# Shaping an antibody interface against an SCP2 domain

The starting design is an antibody Fv that sits across two aromatic patches and the strand linking them on an SCP2 domain-containing protein from Nitrososphaerota. All structures are computed, and the effect of each sequence change is inferred from those predictions rather than measured.

Target sequence: MVNKSLSALRELVALASEKPLIKMRTARMVKTFQFKPSDSPPYYLQIVNGVLKVGEGEATNPVATIIATDEDLAGIIKGNVDPVQLFFAGRVKVQGSLFDAQELATILRDAAR

Starting design: VH: QVQLQQPGTDLVKPGASVKLSCKASGYTFTGYQFHWVKQRPGQGLEWIGNIANGNEPLNQNEKFKNKATLTVDKSSSTAYMHLSSLTSEDSAVYYCAIVGPKDYYWGQGTTLTVSS VL: DIVMTQSQKFMSTSVGDRVSVTCKASQNVGNLLAWYQQKPGQSPKALIYSASKRMSGVPDRFTGSGSGTDFTLTISDVQSEDLTEYFCEQLGYFPLTFGGGTKLEIK

Folding the sequences together gives this model.
């Protein structure tokens, strides 16, 4: 089954890999972010020293886990929807570090430019 | 103007359960959360958990995992916290709060006394 | 859990003074910090959100500053009604946690 949000993330990571600003912002990061769509299989984003990689399934030791519908996650990743509004509405749950999840949202937004 | 109405006091016996209420009025935004906070002298303020207005469970402090259950009745704009297996350690003031991106409003608190 | 430390439990000041209440987080919480005022027998009242942004209706004499781990609430031109207790709260990590409080007292 094709997750719209997973496909969107893979496209975004491909774009981000070519952007020096994103490489600079992520150059000192060693962080893994778990995504758990409520209606699709889970996947994760790993950021290690400027390299962004997408993996399927469940990661070990993610700093944050982001839980929403596949459609809402796709909207967030593509920059079509404000993740802060969805968080307070209860459509996006965050387990672990809300600070790191907020930082990720900023990185994803800048990568989509 | 946002108002959060909580009963002022509640007296219960050890081992019983209680359901504390928090009724919101004057709030028209859909993007907010109810938060619950416990306050005892010498213990300070302890965050219990949060729940979205649409009865969407969000997070709960593990310390209260087996003590407190949060629910919301969206039709009456009322948040509830169910406390079970009450002991004297549960005697406290319990606050509800509405929290949004820029909105932090607190109820007046319910003083719960657990007494044999 | 993130430990929020308000190292001074009591501070003496006078009406008209400038006083600063400090709060330290055990790890980086960015700007996800709020300041509350609590008067005896009352619920907390939010003063500052996002470390430095004043809630609507809060007087200009209250100023929040800092980010990361070190935060300050500054009260300029202290009024008699400000002689009460102040708490910080971090909102960067679950569970959300509060500082132990700082009571401002008349000198």
């Amino acid at each position: 089954m094709v997750n719209k949000s997973l496909s969107a993330l893979r496209e975004l990571v491909a774009l981000a890999s070519e952007k020096p600003l994103i490489k600079m912002r992520t150059a000192r990061m060693v962080k893994t972010f778990q995504f758990k769509p409520s209606d699709s299989p889970p996947y994760y984003l790993q950021i290690v020293n400027g390299v962004l990689k997408v993996g399927e399934g469940e990661a070990t030791n993610p700093v944050a886990t982001i839980i929403a519908t596949d459609e809402d996650l796709a909207g967030i990743i593509k920059g079509n929807v404000d993740p802060v509004q969805l968080f307070f509405a209860g459509r996006v749950k965050v387990q672990g570090s809300l600070f790191d999840a907020q930082e990720l949202a900023t990185i994803l937004r800048d990568a989509a430019r | 103007q946002v108002q959060l109405q909580q009963p002022g006091t509640d007296l219960v016996k050890p081992g019983a359960s209680v359901k504390l209420s928090c009724k919101a009025s004057g709030y028209t935004f859909t993007g907010y959360q109810f938060h619950w906070v416990k306050q005892r002298p010498g213990q300070g303020l302890e965050w219990i958990g949060n729940i979205a207005n649409g009865n969407e469970p969000l997070n709960q402090n593990e310390k209260f995992k087996n003590k407190a259950t949060l629910t919301v009745d969206k039709s009456s704009s009322t948040a509830y916290m169910h406390l079970s297996s009450l002991t004297s350690e549960d005697s406290a003031v319990y606050y509800c709060a509405i929290v949004g991106p820029k909105d932090y409003y607190w109820g007046q608190g319910t003083t719960l006394t657990v007494s044999s | 859990d993130i430990v929020m430390t308000q190292s001074q439990k009591f501070m003496s000041t006078s009406v008209g003074d400038r006083v600063s209440v400090t709060c330290k987080a055990s790890q980086n919480v960015g700007n996800l910090l709020a300041w509350y005022q609590q008067k005896p027998g009352q619920s907390p009242k939010a003063l500052i959100y996002s470390a430095s942004k004043r809630m609507s209706g809060v007087p200009d004499r209250f100023t929040g500053s800092g980010s990361g781990t070190d935060f300050t609430l500054t009260i300029s031109d202290v009024q008699s009604e400000d002689l009460t207790e102040y708490f910080c709260e971090q909102l960067g990590y679950f569970p959300l946690t509060f500082g132990g409080g700082t009571k401002l007292e008349i000198k």

Heavy- and light-chain residues carry the prefixes H: and L:, and target residues carry none. Numbering runs sequentially along each chain and follows no antibody scheme.

The heavy chain covers the helical patch at F87 and F88. H:Q33 hydrogen-bonds to the backbone of F87 and joins H:P101 against the F88 ring, while H:P57 and H:N59 make hydrogen bonds along the strand, at K93 and V94. The light chain covers the second helical patch. L:N28, L:L32 and L:Y93 surround F99, L:F94 rests on L98, and L:G92 bonds backbone to backbone with L98 and F99.

Each mutant is built on, and compared with, the baseline, meaning the best design so far.

## The loops around F88 and F99

The mutant H:V99→M/H:P101→Y/L:G92→K is a far poorer predicted binder, with no reliable pose. In the baseline, H:V99 grazes F88 and the compact H:P101 lies against it, both from CDR-H3. Larger side chains may crowd that ring, and a lysine at L:92 may obstruct the close approach that backbone hydrogen bonds require. Any of the three could be responsible.

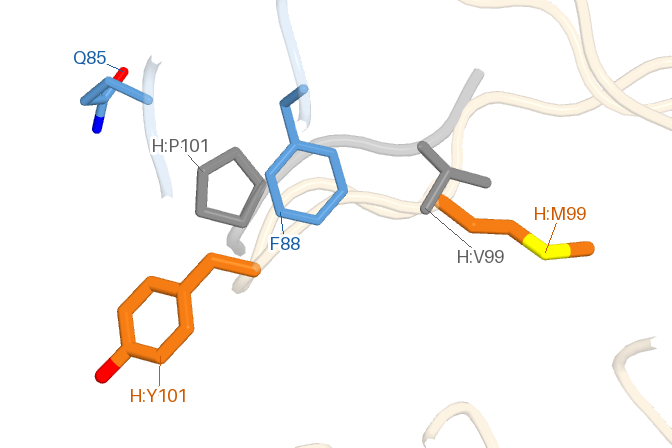
H:P101→Y and H:V99→M are overlaid on the baseline pose near Q85 and F88, with old side chains gray, new ones orange and target residues blue. Dashes in these pictures mark polar contacts in a single prediction; the text counts only contacts that most of the models share.

H:Q33→F/L:Y93→F ranks far lower and cannot be placed on the target with confidence. Phenylalanine at H:33, in CDR-H1, has no amide to bond with the F87 backbone. The CDR-L3 replacement removes only a hydroxyl from the ring lying against S97 and F99. The first looks more disruptive chemically, but the pair does not separate them.

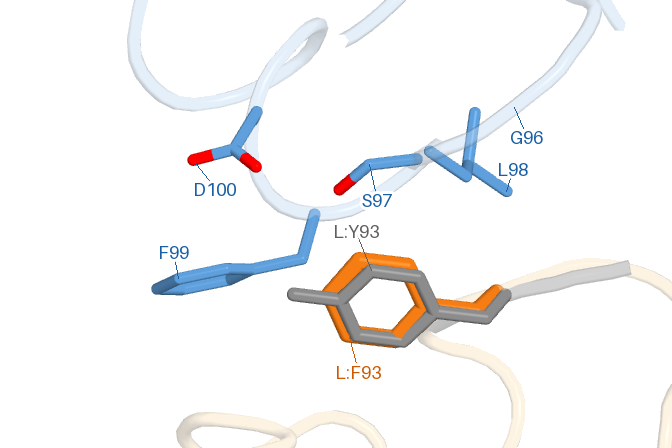
L:Y93→F is overlaid on the baseline pose beside S97, L98 and F99.

With H:P57→S/L:G30→I/L:F94→L, the design is much less likely to bind, by the model, and its pose becomes uncertain. H:P57 bonds to K93 through its backbone, which serine could also do, although with less rigidity. Isoleucine adds bulk where L:G30 skims F99, and leucine offers L98 less surface than L:F94 does.

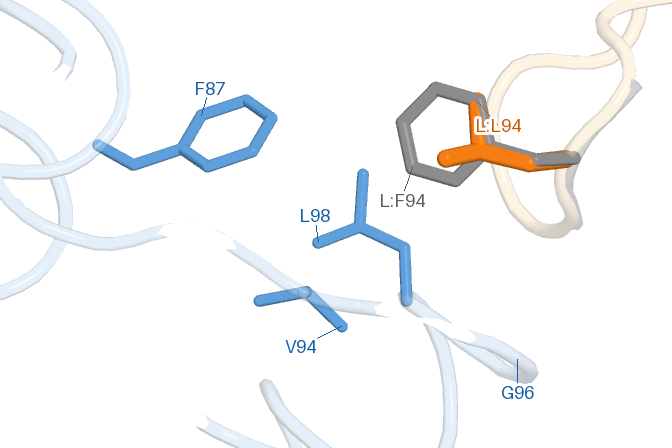
L:F94→L is overlaid on the baseline pose among F87, V94, G96 and L98.

L:L91→F/L:G92→D is predicted to be severely damaging, leaving no dependable complex. These CDR-L3 neighbours face the second patch, where L:L91 touches L98 lightly and L:G92 supplies the backbone bonds. A larger ring and a carboxylate may both be hard to accommodate so close to the hydrophobic L98 and F99.

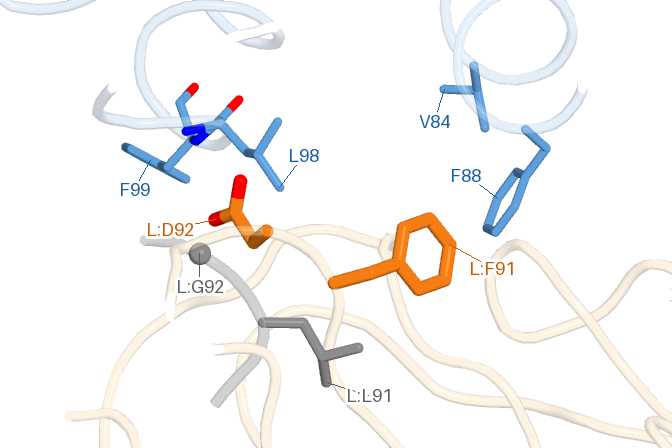
L:G92→D and L:L91→F are shown with V84, F88, L98 and F99.

## The heavy-chain rim at F87 and F88

H:G31→L/H:G100→R is expected to hurt badly, and no convincing pose emerges. Both glycines brush F88, and H:G31 also reaches A89. Such light contact need not mean spare room, since a glycine may fill a tight space or permit a backbone turn that other residues resist.

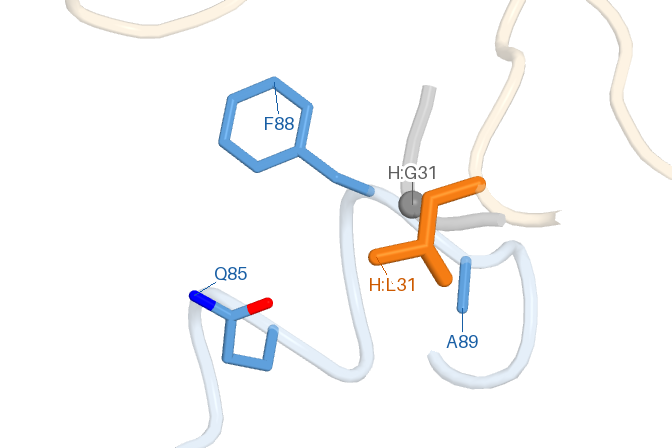
H:G31→L is shown near Q85, F88 and A89.

The mutant H:Y32→M/H:Q33→R/L:G30→I also falls far below the baseline, without a settled pose. H:Y32 and L:G30 make only glancing contacts, with F88 and F99 respectively. Arginine can donate hydrogen bonds as H:Q33 does, but it is longer and charged, so it may not reach the F87 backbone in the same geometry.

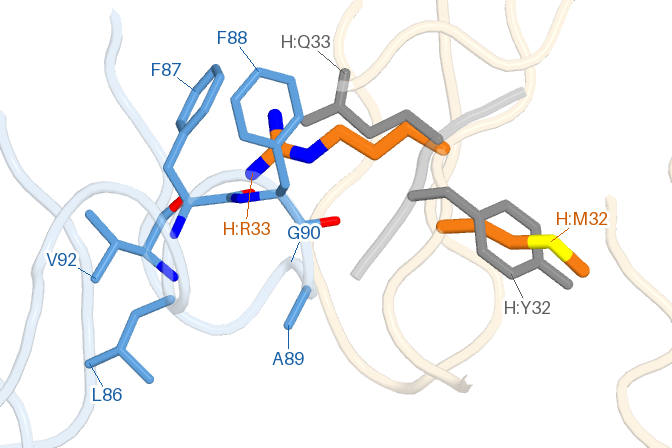
H:Q33→R and H:Y32→M are overlaid on the baseline pose near F87, F88, A89 and G90.

H:Y32→F/H:Q33→P/H:L58→A gives a much poorer predicted binder whose position on the target is unresolved. Proline lacks the glutamine's amide and constrains the backbone. The other replacements trim residues that only skim the target, H:Y32 at F88 and H:L58 at G90 and K93. The baseline remains the starting design.

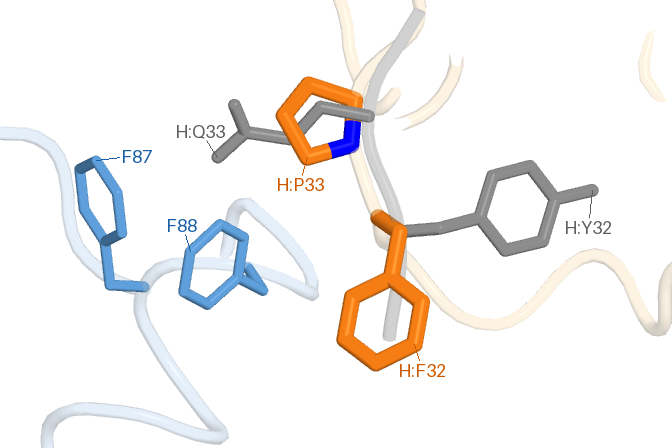
H:Q33→P and H:Y32→F are overlaid on the baseline pose beside F87 and F88.

H:T30→G/H:Q33→E ranks higher and becomes the baseline. The pose shifts: H:E33 gives up the glutamine's contacts with F87 and F88 and lightly touches K93, whose positive charge may attract it. H:G30 grazes A89, G90 and R91, whereas threonine had no consistent contact.

Elsewhere, H:A52 now rests against K93, and H:L58 lies against Q95 and bonds to it through its own backbone. The predicted gain may come from this closer fit to the strand, and neither replacement can take the credit alone. Position H:33 can evidently do without its F87 bond if the antibody finds another seat.

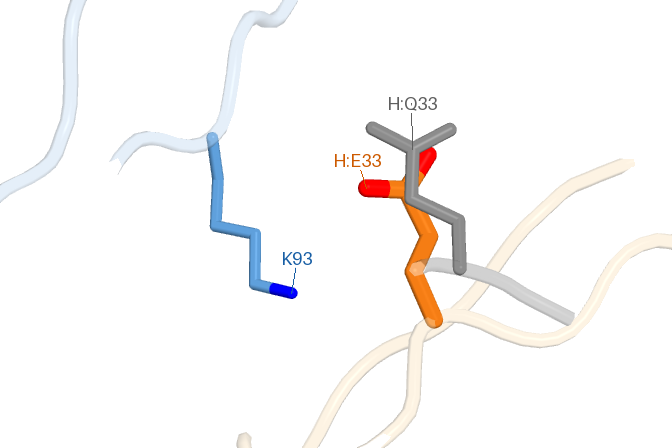
H:Q33→E is shown beside K93, with the previous binder overlaid on the new pose.

## The K93–Q95 strand and the G96–S97 loop

L:L32→F/L:L91→N/L:Y93→N is a poorer predicted binder, so the baseline stands. L:F32 keeps the leucine's contacts with L98 and F99 and adds Q102, while L:N91 still only grazes L98. L:N93 trades the tyrosine's packing against S97 and F99 for a hydrogen bond to S97. The new contacts may not repay the loss of nonpolar surface around this patch.

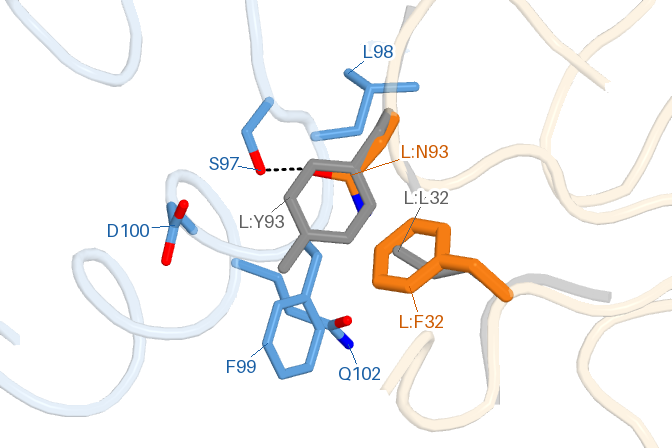
L:L32→F and L:Y93→N are shown with S97, L98, F99 and Q102.

For H:G31→R/H:L58→D, the predicted damage is large and no trustworthy pose remains. In this baseline H:L58, in CDR-H2, lies against both K93 and Q95 and holds the backbone bond to Q95. A short, charged aspartate may be unable to fill that role. Arginine, meanwhile, brings a positive charge to a position that skims G90 and K93.

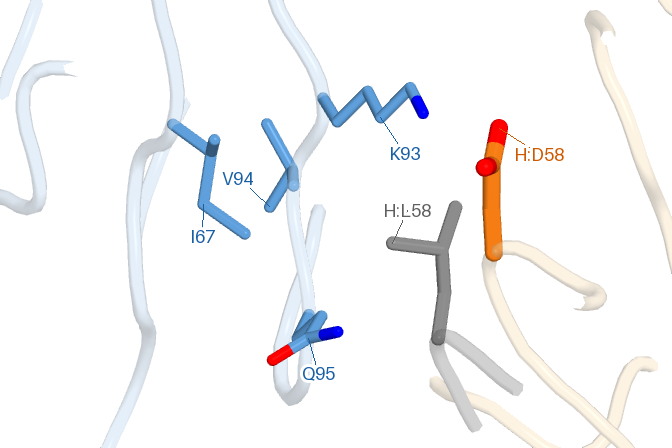
H:L58→D is shown near I67, K93, V94 and Q95.

H:G31→R/H:E33→Q/L:Y93→S is predicted to be advantageous, and all three replacements are carried forward. The pose shifts again. The restored H:Q33 recovers its F87 bond and its packing against F88, and H:R31 brushes F88 rather than G90 and K93. L:S93 gives up the tyrosine's packing and bonds to the G96 backbone, as does the backbone of L:F94. A small hydroxyl side chain plausibly lets CDR-L3 settle closer to this loop.

Along the strand, H:A52 and H:L58 lose their packing against K93, and the backbone bond of H:L58 moves from Q95 to K93. The presence of H:R31 here shows that the arginine is not harmful in every setting.

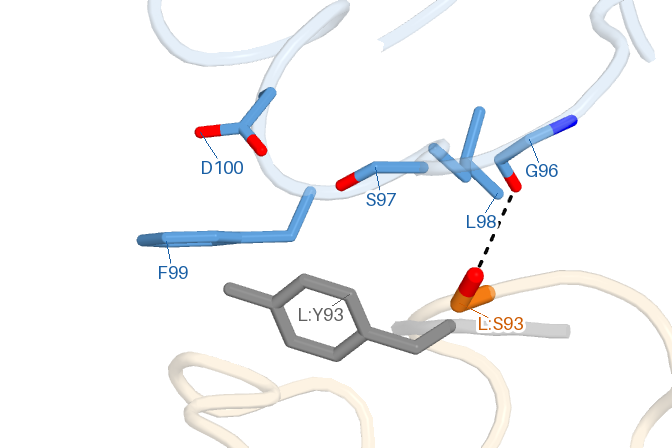
L:Y93→S is shown beside G96, S97, L98 and F99.

H:G100→I/L:V29→W/L:F94→Q ranks far below this baseline, and the model finds no clear placement. Two replacements add bulk at marginal contacts, H:G100 with F88 and L:V29 with F99. Glutamine could in principle keep the backbone bond from L:F94 to G96, but the phenyl ring may help position that backbone.

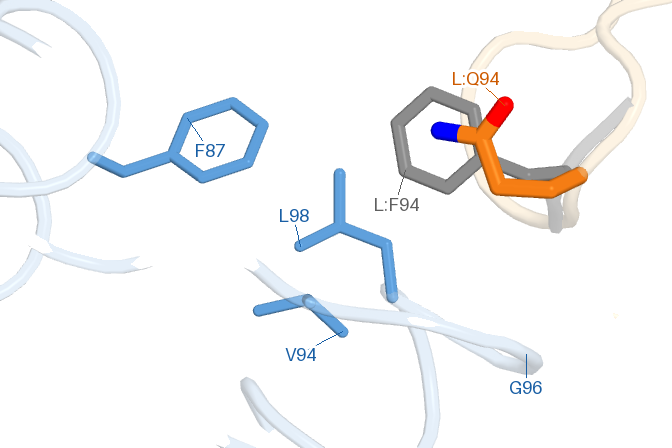
L:F94→Q is overlaid on the baseline pose among F87, V94, G96 and L98.

With H:L58→D/L:M55→Q, the design is more likely to bind, by the model, and the baseline takes both replacements. The leucine lay against G90 and bonded to K93 through its backbone; the aspartate instead rests against K93, where opposite charges may help. H:G30 also gains a backbone-to-backbone bond with A89. Position L:55, in CDR-L2, has no lasting target contact before or after, so the contacts cannot explain any contribution it makes.

The same aspartate belonged to a much poorer predicted binder earlier. That baseline had a different pose and carried H:E33, another acid near K93, so the value of H:D58 probably depends on its surroundings.

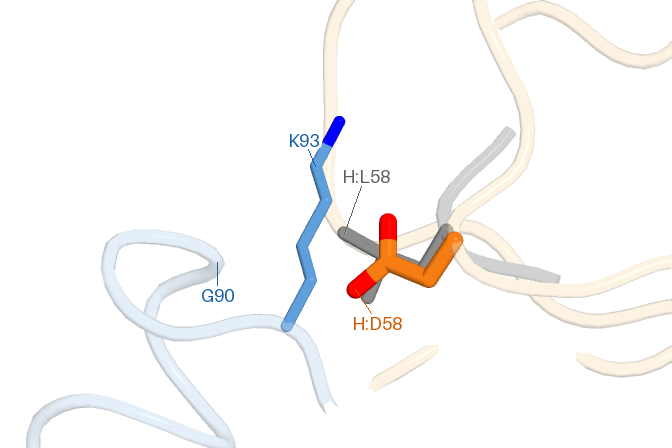
H:L58→D is shown with G90 and K93.

## Backbone contacts at V94, A89 and L98–F99

H:N59→Y/H:G100→H/L:N28→F is expected to hurt greatly, with no credible pose. It puts rings in place of three small residues. H:N59 loses the amide that bonds to the V94 backbone, H:G100 gains bulk beside F88, and L:N28 changes shape against F99. An aromatic patch on the target does not necessarily have room for more aromatic groups.

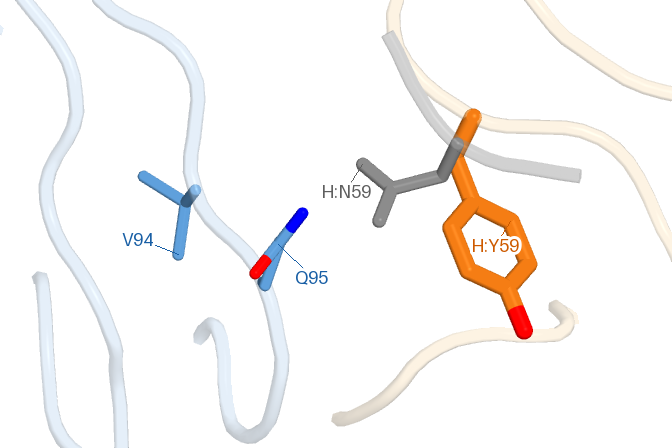
H:N59→Y is shown beside V94 and Q95.

The mutant H:G30→Y/L:L32→Y/L:S93→R ranks lower and is set aside. H:Y30 lies against A89 in place of the glycine's backbone bond, and L:R93 lies against S97 in place of the serine's bond to G96. L:Y32 keeps only F99, whereas leucine also reaches L98 and Q102. Although L:F94 gains contact with L98, the added packing apparently does not make up for these losses.

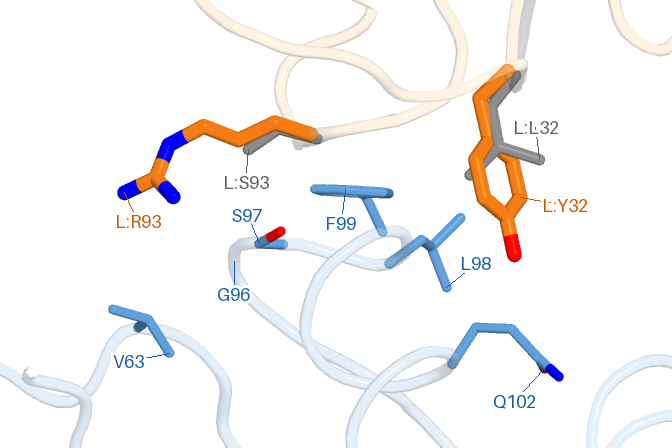
L:L32→Y and L:S93→R are shown with G96, S97, L98, F99 and Q102.

H:G30→H/L:G92→L is a far poorer predicted binder, and the complex loses its defined pose. Both glycines bond backbone to backbone with the target, H:G30 with A89 and L:G92 with L98 and F99. Side chains here may hold the chains too far apart. Basic, acidic and hydrophobic replacements at L:92 all accompany large predicted losses, which suggests a need for glycine, though none is tested alone.

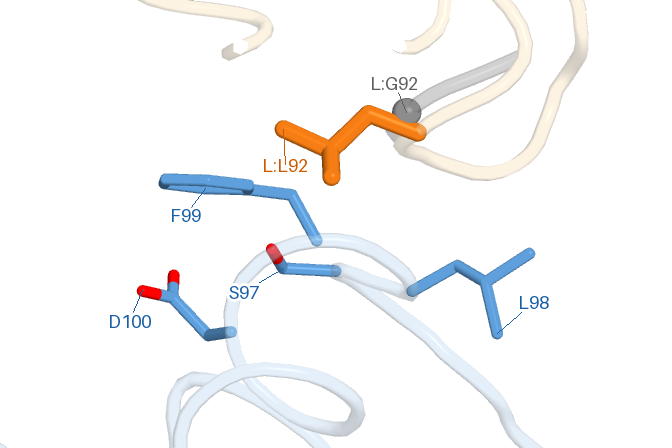
L:G92→L is overlaid on the baseline pose beside S97, L98, F99 and D100.

## The whole interface

The best design is the baseline established by H:L58→D/L:M55→Q. It ranks far above the start and has a confidently predicted interface. Its net replacements are H:T30→G/H:G31→R/H:L58→D/L:M55→Q/L:Y93→S, with H:33 back at glutamine.

Final design: VH: QVQLQQPGTDLVKPGASVKLSCKASGYTFGRYQFHWVKQRPGQGLEWIGNIANGNEPDNQNEKFKNKATLTVDKSSSTAYMHLSSLTSEDSAVYYCAIVGPKDYYWGQGTTLTVSS VL: DIVMTQSQKFMSTSVGDRVSVTCKASQNVGNLLAWYQQKPGQSPKALIYSASKRQSGVPDRFTGSGSGTDFTLTISDVQSEDLTEYFCEQLGSFPLTFGGGTKLEIK

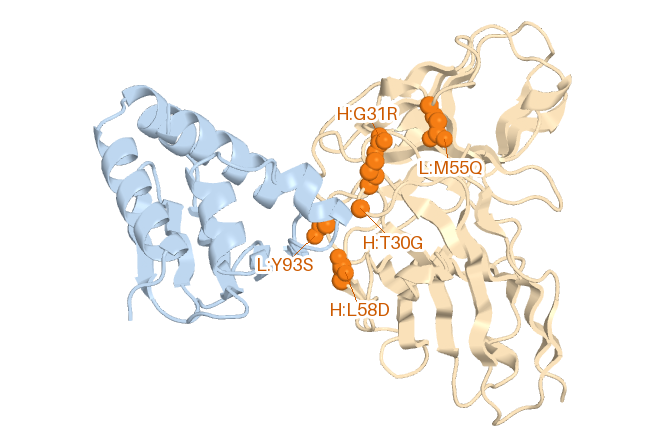
The whole final complex is shown with the target pale blue, the binder pale orange and the side chains that differ from the start as orange spheres.

The predictions favor a binder that follows the target's exposed backbone with small or polar residues. Glycines at H:30 and L:92 pair with A89 and with L98 and F99. Amide side chains at H:33 and H:59 reach the backbones of F87 and V94, while serine at L:93 and the backbone of L:F94 hold G96. An aspartate at H:58 suits K93 in this pose, although not in every setting.

The aromatic patches appear to prefer partners of modest size: H:Q33 and H:P101 against F88, and L:N28 and L:L32 against F99. The predictions discourage large side chains at H:30, H:100 and L:92, aromatic residues at L:32, and loss of the ring at L:94. Because every mutant combines several replacements, these preferences are inferred from patterns and are not established for any single residue.